# Side-chain swaps in a minibinder against bacterial glutaredoxin

The target was a bacterial glutaredoxin, a small protein of the family that carries out thiol–disulfide exchange.

Target sequence: MKIQIYTTQICPFCTAAKQLLSSKALPFDEIKVDNNPNLRAEMERLSGQYTVPQIWVSGSHVGGYTDLVECDRSGRLDAMLDD

Starting minibinder, 94 residues: SPEEMEEIGLKILEEKVEKLLEMIEGASEEAREEGLEKIKEFIKQHRAFLRELVDEAERLGKDPSELLKFFKNVLEEFFKKIKEILEEIIEEYQ

Computed backbone of the complex, before any changes:
Amino acid sequence: MKIQIYTTQICPFCTAAKQLLSSKALPFDEIKVDNNPNLRAEMERLSGQYTVPQIWVSGSHVGGYTDLVECDRSGRLDAMLDD
Amino acid sequence: SPEEMEEIGLKILEEKVEKLLEMIEGASEEAREEGLEKIKEFIKQHRAFLRELVDEAERLGKDPSELLKFFKNVLEEFFKKIKEILEEIIEEYQ
Repeated sequence: MKIQIYTTQICPFCTAAKQLLSSKALPFDEIKVDNNPNLRAEMERLSGQYTVPQIWVSGSHVGGYTDLVECDRSGRLDAMLDD
Repeated sequence: SPEEMEEIGLKILEEKVEKLLEMIEGASEEAREEGLEKIKEFIKQHRAFLRELVDEAERLGKDPSELLKFFKNVLEEFFKKIKEILEEIIEEYQ
């Protein structure tokens, strides 16, 4: 899918990010990093950040929940998904 | 109002946390120590989330009543999950 989100088991910001994507009918792959230090390290390497959620859209790193909200508000999210 | 939303949200979070603390109160020392770490993370995550939702009400003009409802629903979901985690921890050290 065009969207990937890294999450953990207890993560209200992850729930909010997934709700935003679902409200726009946007499918995504969820990558759970609970008890998986290699996946957590890979997320950190790819994003430069150690917190969840971390979101990619069409191969571009958007950031966390607040970044996704701003990306959506600005129209950039829709633009990144358009061809 | 966003101020009333934050006050109510913090009170609801406090009530859930008190119940979690009660769950581990009579458990083994090992279970209480591990359980407390999970509870601390639960508090941290939900306080930050509430603060963000309050900021959205203030800065983006979103409806505080709807955001509080969302906060409550999310909090209830993770309250159930952390209770399961604590039950497993308590049983592990019996």

The site on the target comprised a loop (Gln9, Ile10, Cys11), the helix following it (Pro12, Phe13, Thr15, Ala16, Gln19) and a second helical patch (Tyr65, Thr66, Val69, Arg73). All structures and effects described here were predicted, and no binding measurement contributed to them.

The binder faced this site with two helices. Its helix 2 ran across target Pro12 and Phe13 toward Tyr65 and Arg73, while its helix 3 covered the stretch from target Gln19 back to Ile10. Each round applied swaps to the parent, meaning the best binder found up to that point.

## The two helices over target Pro12, Ala16 and Tyr65

Round 1 combined L60I and F70M, and the modelled interface deteriorated sharply. Binder Leu60 had rested against target Arg73, which Ile60 only grazed. Binder Phe70 had covered target Ala16 and Gln19, whereas Met70 reached only Ala16. Both replacements were still hydrophobic, so shape and reach probably mattered, though the cost could not be divided between them.

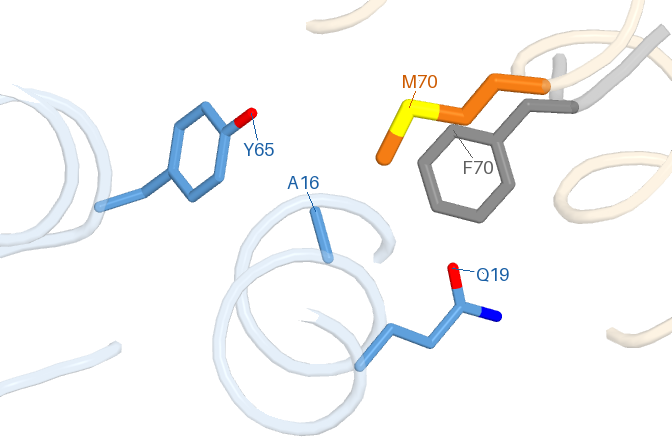
F70M near target Ala16, Gln19 and Tyr65, with the old side chain gray, the new one orange and target residues blue. The close-ups each come from a single predicted structure, whose polar contacts are dashed; a bond that most other predictions lack is treated as absent in the text.

Round 2 made H46F and I82W, a pair that was far inferior by the score. In the parent, binder His46 lay against target Pro12 and binder Ile82 just brushed target Ile10. The variant could not be placed reliably on the target, so its contacts were unknown. Both swaps added bulk, which may have crowded this end of the interface.

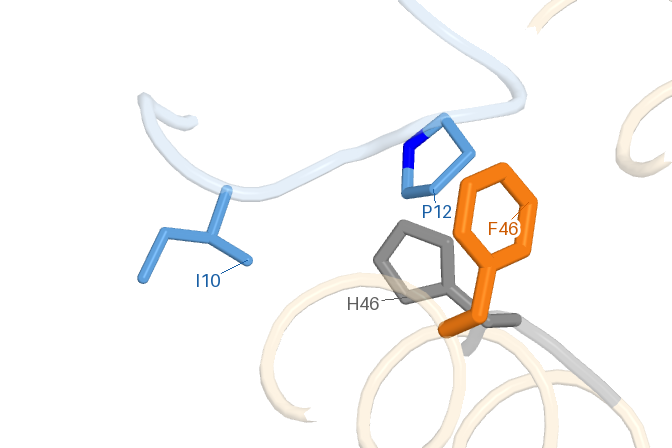
H46F beside target Ile10 and Pro12.

In round 3, E52Y and V74A were strongly disfavored by the calculation. Binder Glu52 had lain along target Phe13 and Tyr65, and binder Val74 against target Pro12. No dependable arrangement of the complex emerged after the swaps. A large ring beside two target aromatics and a smaller side chain over the proline were both plausible causes.

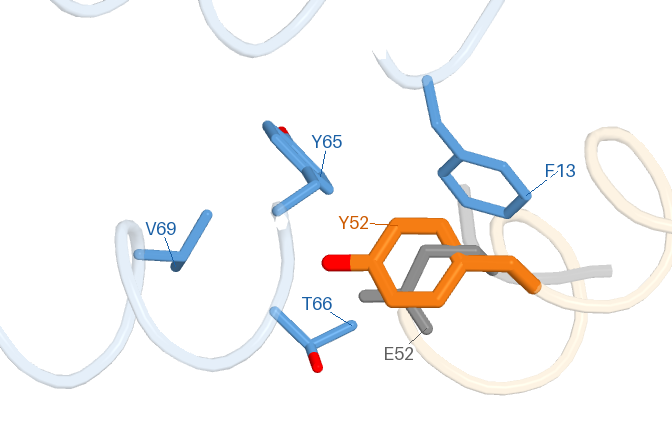
E52Y with target Phe13, Tyr65, Thr66 and Val69.

Round 4 introduced E56D and L60D, and the modelled interface deteriorated greatly. Binder Glu56 had both touched and hydrogen-bonded to target Tyr65, while binder Leu60 met target Arg73. The variant's position on the target was uncertain. Aspartate may have been too short for the tyrosine hydroxyl, and at position 60 it gave up a nonpolar surface that an opposite charge near arginine need not replace.

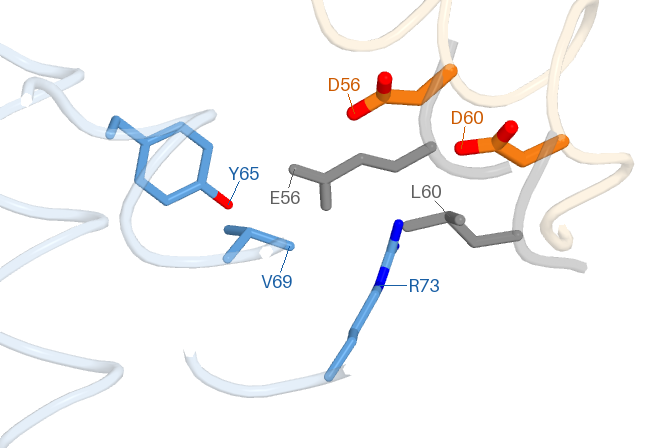
E56D and L60D near target Tyr65, Val69 and Arg73.

Round 5 paired H46F with E77L and was inferior by the score. Binder Phe46 sat on target Pro12 as the histidine had. Binder Glu77 had made glancing contact with target Thr15, but Leu77 found no lasting partner, and binder Val74 now reached that threonine. These small shifts did not clearly explain the decline.

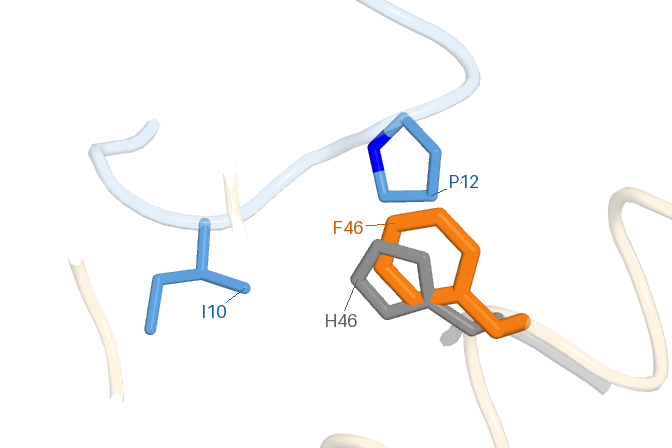
H46F with target Ile10 and Pro12.

The calculation strongly disfavored E52Q with E56Q in round 6. Binder Gln52 kept the contacts with target Phe13 and Tyr65. Binder Gln56 retained the hydrogen bond to target Tyr65 but no longer packed against it. So modest a change hardly accounted for the loss, and removing two negative charges may have contributed. The starting design remained the parent.

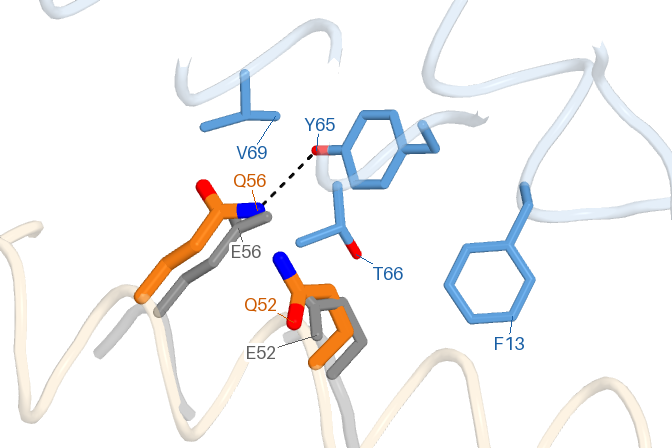
E52Q and E56Q beside target Phe13, Tyr65, Thr66 and Val69.

## Around target Cys11 and Thr15

Round 7 made H46N and F78E, and the modelled interface improved greatly. Binder Asn46 stayed against target Pro12, like the histidine before it. Binder Phe78 had covered target Ile10, Cys11, Pro12 and Thr15. Glu78 still touched Cys11 and Pro12, but also formed hydrogen bonds to the Cys11 backbone and to Thr15.

Where a loop enters a helix, backbone NH groups often lack partners, and a carboxylate can satisfy them as a phenyl ring cannot. This was a likely source of the gain, although F78E was not tested apart from H46N. Elsewhere, binder Lys38 reached target Ile10 and binder Val74 spread onto target Thr15 and Ala16, while binder Glu56 lost its packing against target Tyr65. Both swaps were carried into the new parent.

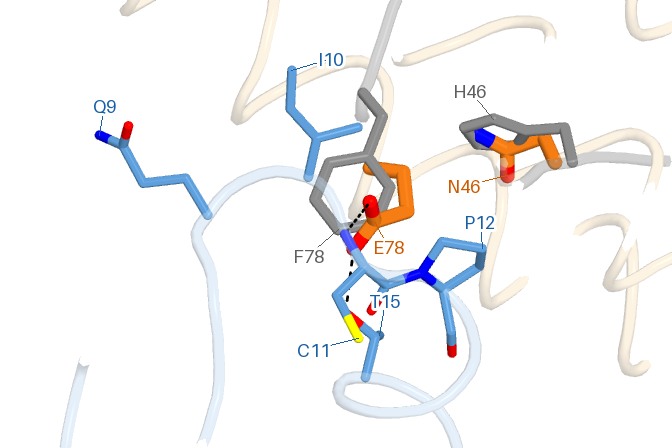
F78E and H46N with target Gln9, Ile10, Cys11, Pro12 and Thr15.

Round 8 tried Q45L and K62M, which left the score essentially level. Binder Leu45 added target Ile10 to the Pro12 contact that Gln45 had made, and binder loop position 62 had no consistent contact as either residue. Binder Arg59 gained a salt bridge to target Glu70, and binder Leu60 and Ile82 met target Val69 and Ile10, respectively, while binder Lys38 left Ile10. The added contacts brought no net benefit, and the parent was kept.

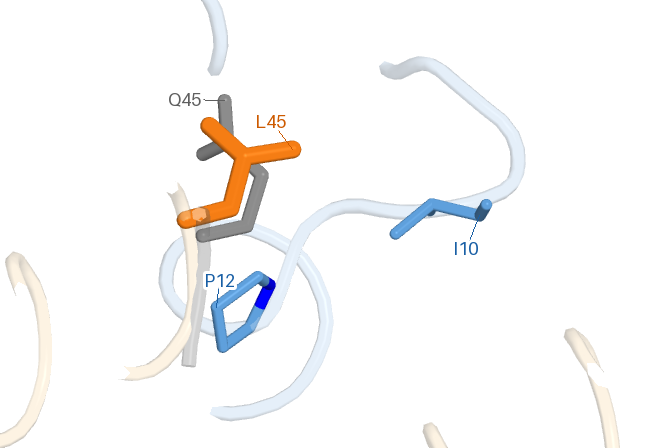
Q45L near target Ile10 and Pro12.

With Q45E and E78M in round 9, the modelled interface deteriorated. Binder position 45 stayed on target Pro12. Binder Met78 covered target Ile10, Cys11, Pro12 and Thr15, much as phenylalanine once had, but made none of the glutamate's hydrogen bonds. Binder Lys81 also lost its hydrogen bond to target Thr15, and binder Val74 its contact with target Ala16.

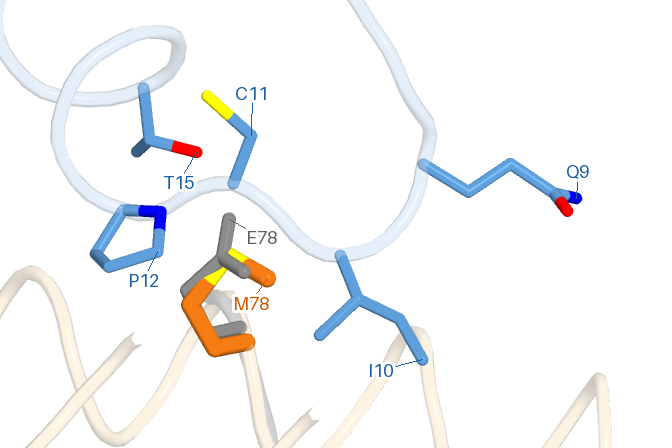
E78M beside target Gln9 through Pro12 and Thr15.

Round 10 combined N73S with E78M and was inferior by the score. Binder Asn73 had hydrogen-bonded to target Gln19, which the shorter Ser73 scarcely reached. Binder Met78 again exchanged hydrogen bonds for packing, and the bond from binder Lys81 to target Thr15 again disappeared. A similar decline with a different companion swap pointed toward E78M as the shared cause.

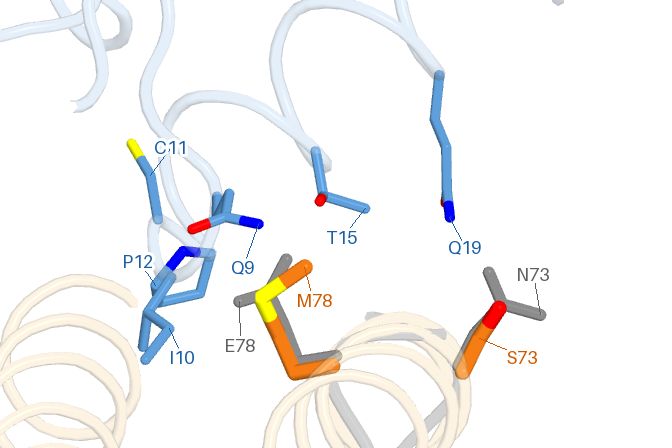
E78M and N73S with target Cys11, Pro12, Thr15 and Gln19.

## Target Ile10 and the neighboring helix

Round 11 introduced I82L and I85V, and the design was superior by the score. Binder Leu82 skimmed target Ile10 just as Ile82 had, while binder Val85 drew back from target Gln9 and Ile10, against which Ile85 had packed. Binder Lys81 settled against target Gln9 and was no longer close to the like-charged target Lys18. Binder Leu60 gained contact with target Arg73, and binder Lys38 lost target Ile10.

The swapped residues' own contacts did not explain the gain, which may have come indirectly from a small change in how helix 3 sat. This design became the parent.

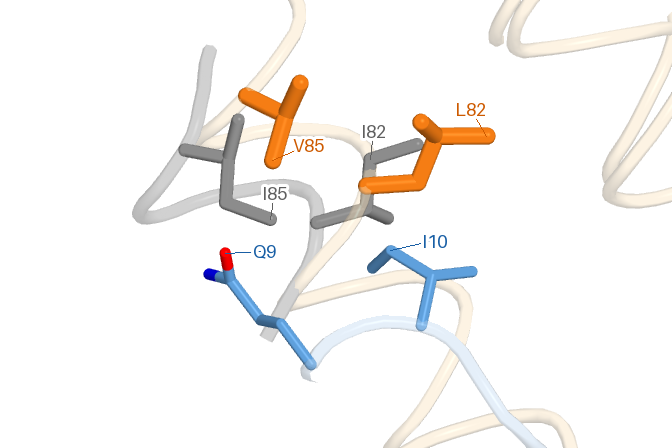
I85V and I82L beside target Gln9 and Ile10.

In round 12, the calculation neither favored nor disfavored Q45M with D55K. Binder Met45 touched target Ile10 as well as the Pro12 that glutamine had reached, and binder position 55 held no steady contact before or after. As with leucine, more nonpolar surface at position 45 seemed to add little. Neither swap was retained.

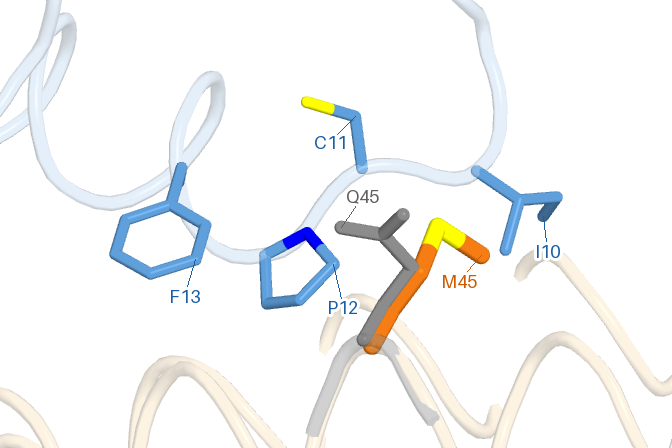
Q45M with target Ile10, Cys11, Pro12 and Phe13.

Round 13 made A48R and V74G, and the modelled interface deteriorated severely. Binder Arg48 kept the alanine's contact with target Phe13. Binder Val74 had nestled among target Pro12, Thr15 and Ala16, and Gly74 held none of them. Binder Lys81 also lost its bond to target Thr15 and approached target Lys18. Glycine probably left a cavity and weakened the helix, though a cost from the bulky arginine could not be excluded.

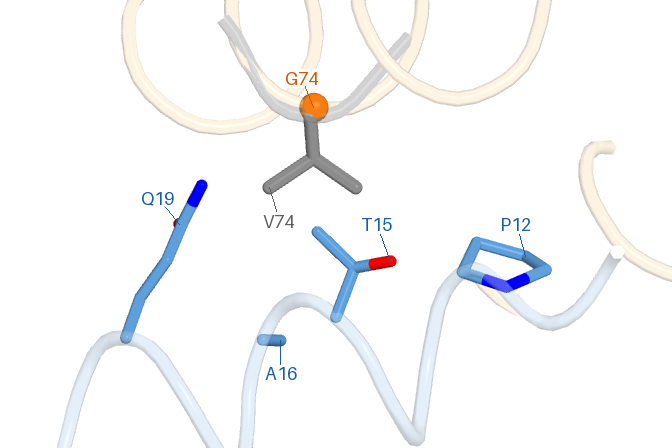
V74G near target Pro12, Thr15, Ala16 and Gln19.

## From target Arg73 across to the Cys11 loop

L60Q and E78F, in round 14, were far inferior by the score. The swaps replaced the binder leucine that leaned on target Arg73 and the binder glutamate that bonded to target Cys11 and Thr15. No trustworthy placement remained from which to read new contacts. The result fitted a need for hydrogen bonding at position 78, but L60Q may have shared the responsibility.

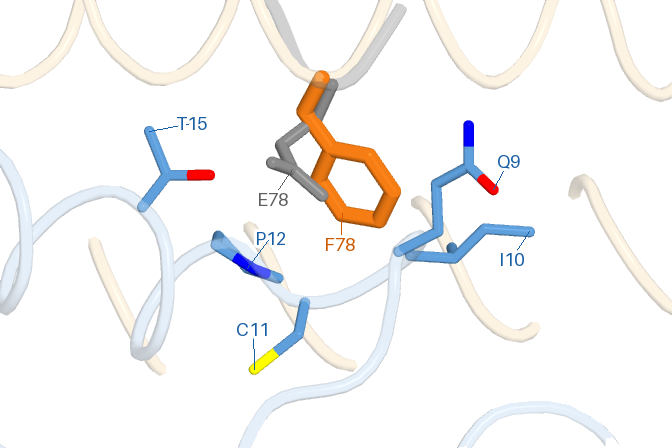
E78F with target Gln9 through Pro12 and Thr15.

Round 15 tested E56M and K62M, and the modelled interface held about even. Binder position 56 traded its hydrogen bond to target Tyr65 for packing against target Val69. Binder Met62 lay on target Arg73, whereas Lys62 had only grazed target Val69, and binder Arg59 formed a salt bridge with target Glu70. In exchange, binder Ala48, Glu52 and Lys81 lost packing against target Phe13, Tyr65 and Gln9, respectively. Gains and losses apparently balanced, and the parent stayed.

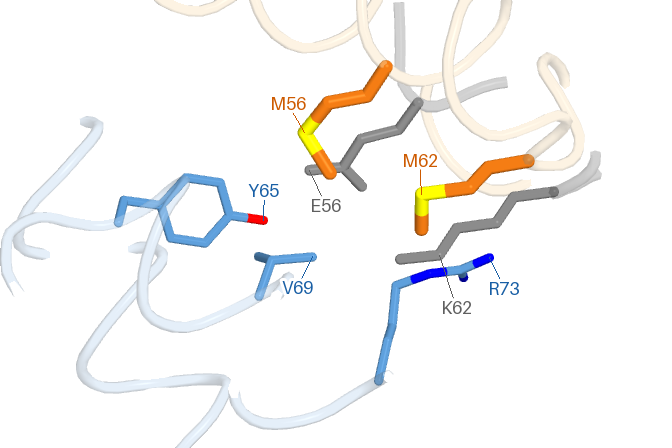
E56M and K62M near target Tyr65, Val69 and Arg73.

Round 16, with L53V and N73S, was comparable to the parent by the score and did not replace it. Binder Val53 gave up the leucine's faint contact with target Tyr65. This time binder Ser73 preserved the asparagine's hydrogen bond to target Gln19, suggesting that either small polar residue could serve. Binder Phe70 slipped off target Gln19 and binder Lys81 neared target Lys18, with no evident net penalty.

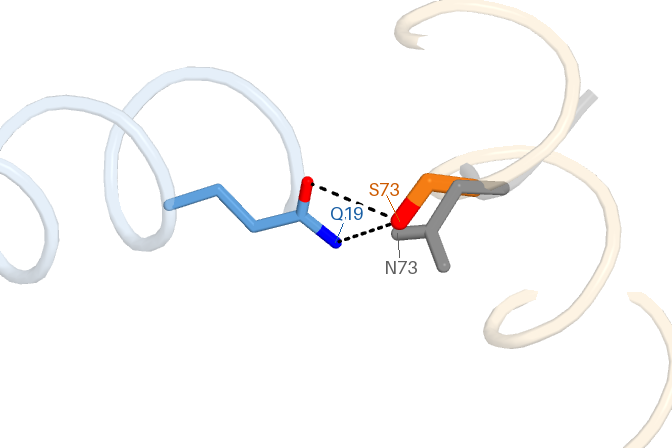
N73S beside target Gln19.

Round 17 brought Q45L and E78Q, and the calculation showed no clear preference, so the parent was kept. Binder Leu45 again added target Ile10 to Pro12. Binder Gln78 retained the hydrogen bonds to the target's Cys11 backbone and Thr15, added one to its Gln9 backbone, and packed along Ile10, Cys11 and Pro12. Binder Leu82 closed on target Ile10, while binder Lys81 lost its bonds to target Gln9 and Thr15 and approached target Lys18. That a neutral amide was tolerated suggested that hydrogen bonding mattered more than charge at position 78.

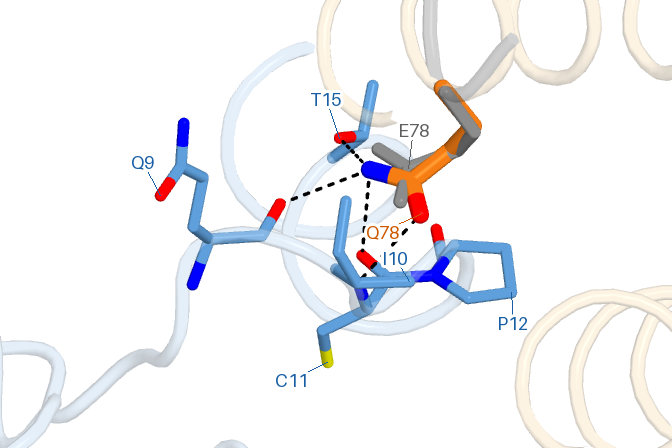
E78Q among target Gln9, Ile10, Cys11, Pro12 and Thr15.

In round 18, E77I with E78M was disfavored by the calculation. Binder Ile77 rested on target Thr15 as Glu77 had, and binder Met78 once more offered packing without hydrogen bonds. Binder Val74 lost target Ala16, and binder Lys81 its bond to target Thr15. Since that lysine bond had also vanished in round 17 without a net cost, the missing bonds from position 78 were the likelier explanation.

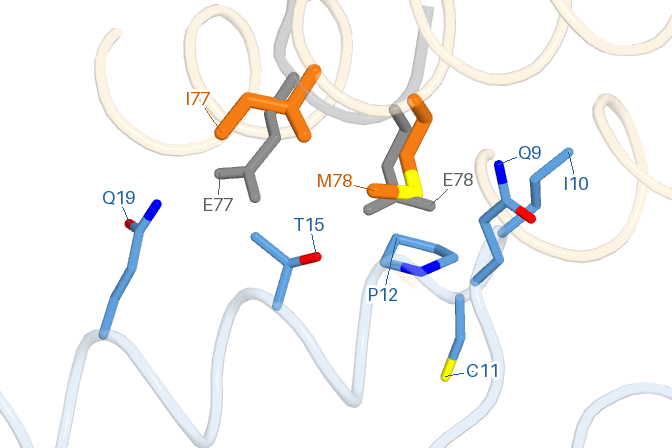
E78M and E77I near target Ile10, Cys11, Pro12, Thr15 and Gln19.

## The whole interface

The best design came from round 11 and carried H46N, F78E, I82L and I85V. It was far superior to the start by the score, and its interface was predicted with confidence.

Final sequence: SPEEMEEIGLKILEEKVEKLLEMIEGASEEAREEGLEKIKEFIKQNRAFLRELVDEAERLGKDPSELLKFFKNVLEEEFKKLKEVLEEIIEEYQ

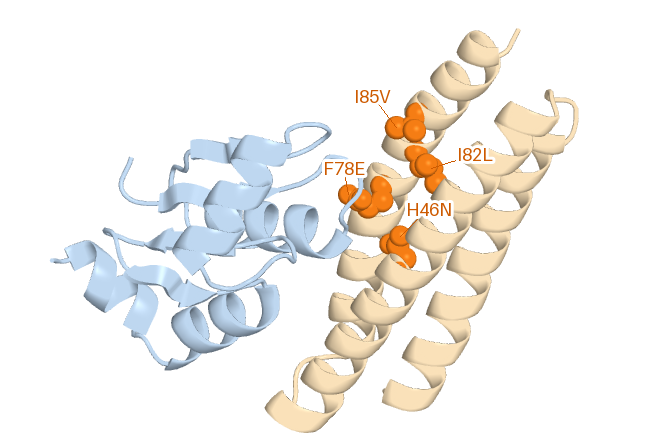
The whole final complex, with the target pale blue, the binder pale orange and the side chains that differ from the start as orange spheres.

The predictions favored a binder that offered a hydrogen-bonding side chain at position 78, glutamate or glutamine, to the target's Cys11 backbone and Thr15. Around it, the best design kept a nonpolar cover, with binder Val74 over target Pro12, Thr15 and Ala16, and binder Phe70 over target Ala16 and Gln19. Binder Phe49, which was never varied, spanned target Pro12, Phe13, Ala16 and Tyr65. Binder Asn46 lay on target Pro12, and binder Lys81 bonded to target Gln9 and Thr15, with Leu82 and Val85 preferred as a pair farther along the binder helix.

Toward the other patch, the favored arrangement set binder Glu52 and Glu56 beside target Tyr65 and binder Leu60 against target Arg73, although Met56 was tolerated together with Met62. Binder position 45 accepted glutamine, leucine or methionine, and binder position 73 could reach target Gln19 with asparagine or serine.

Because the swaps came in pairs, the features to avoid were inferred. The predictions went against binders with a nonpolar residue at 78, alanine or glycine at 74, phenylalanine at 46, or aspartate or glutamine at 60. They also went against Ile60 with Met70, and against glutamines at both 52 and 56. Extra packing alone gave no assurance of better predicted binding, and the largest gain came when the target's polar groups received partners within an already packed interface.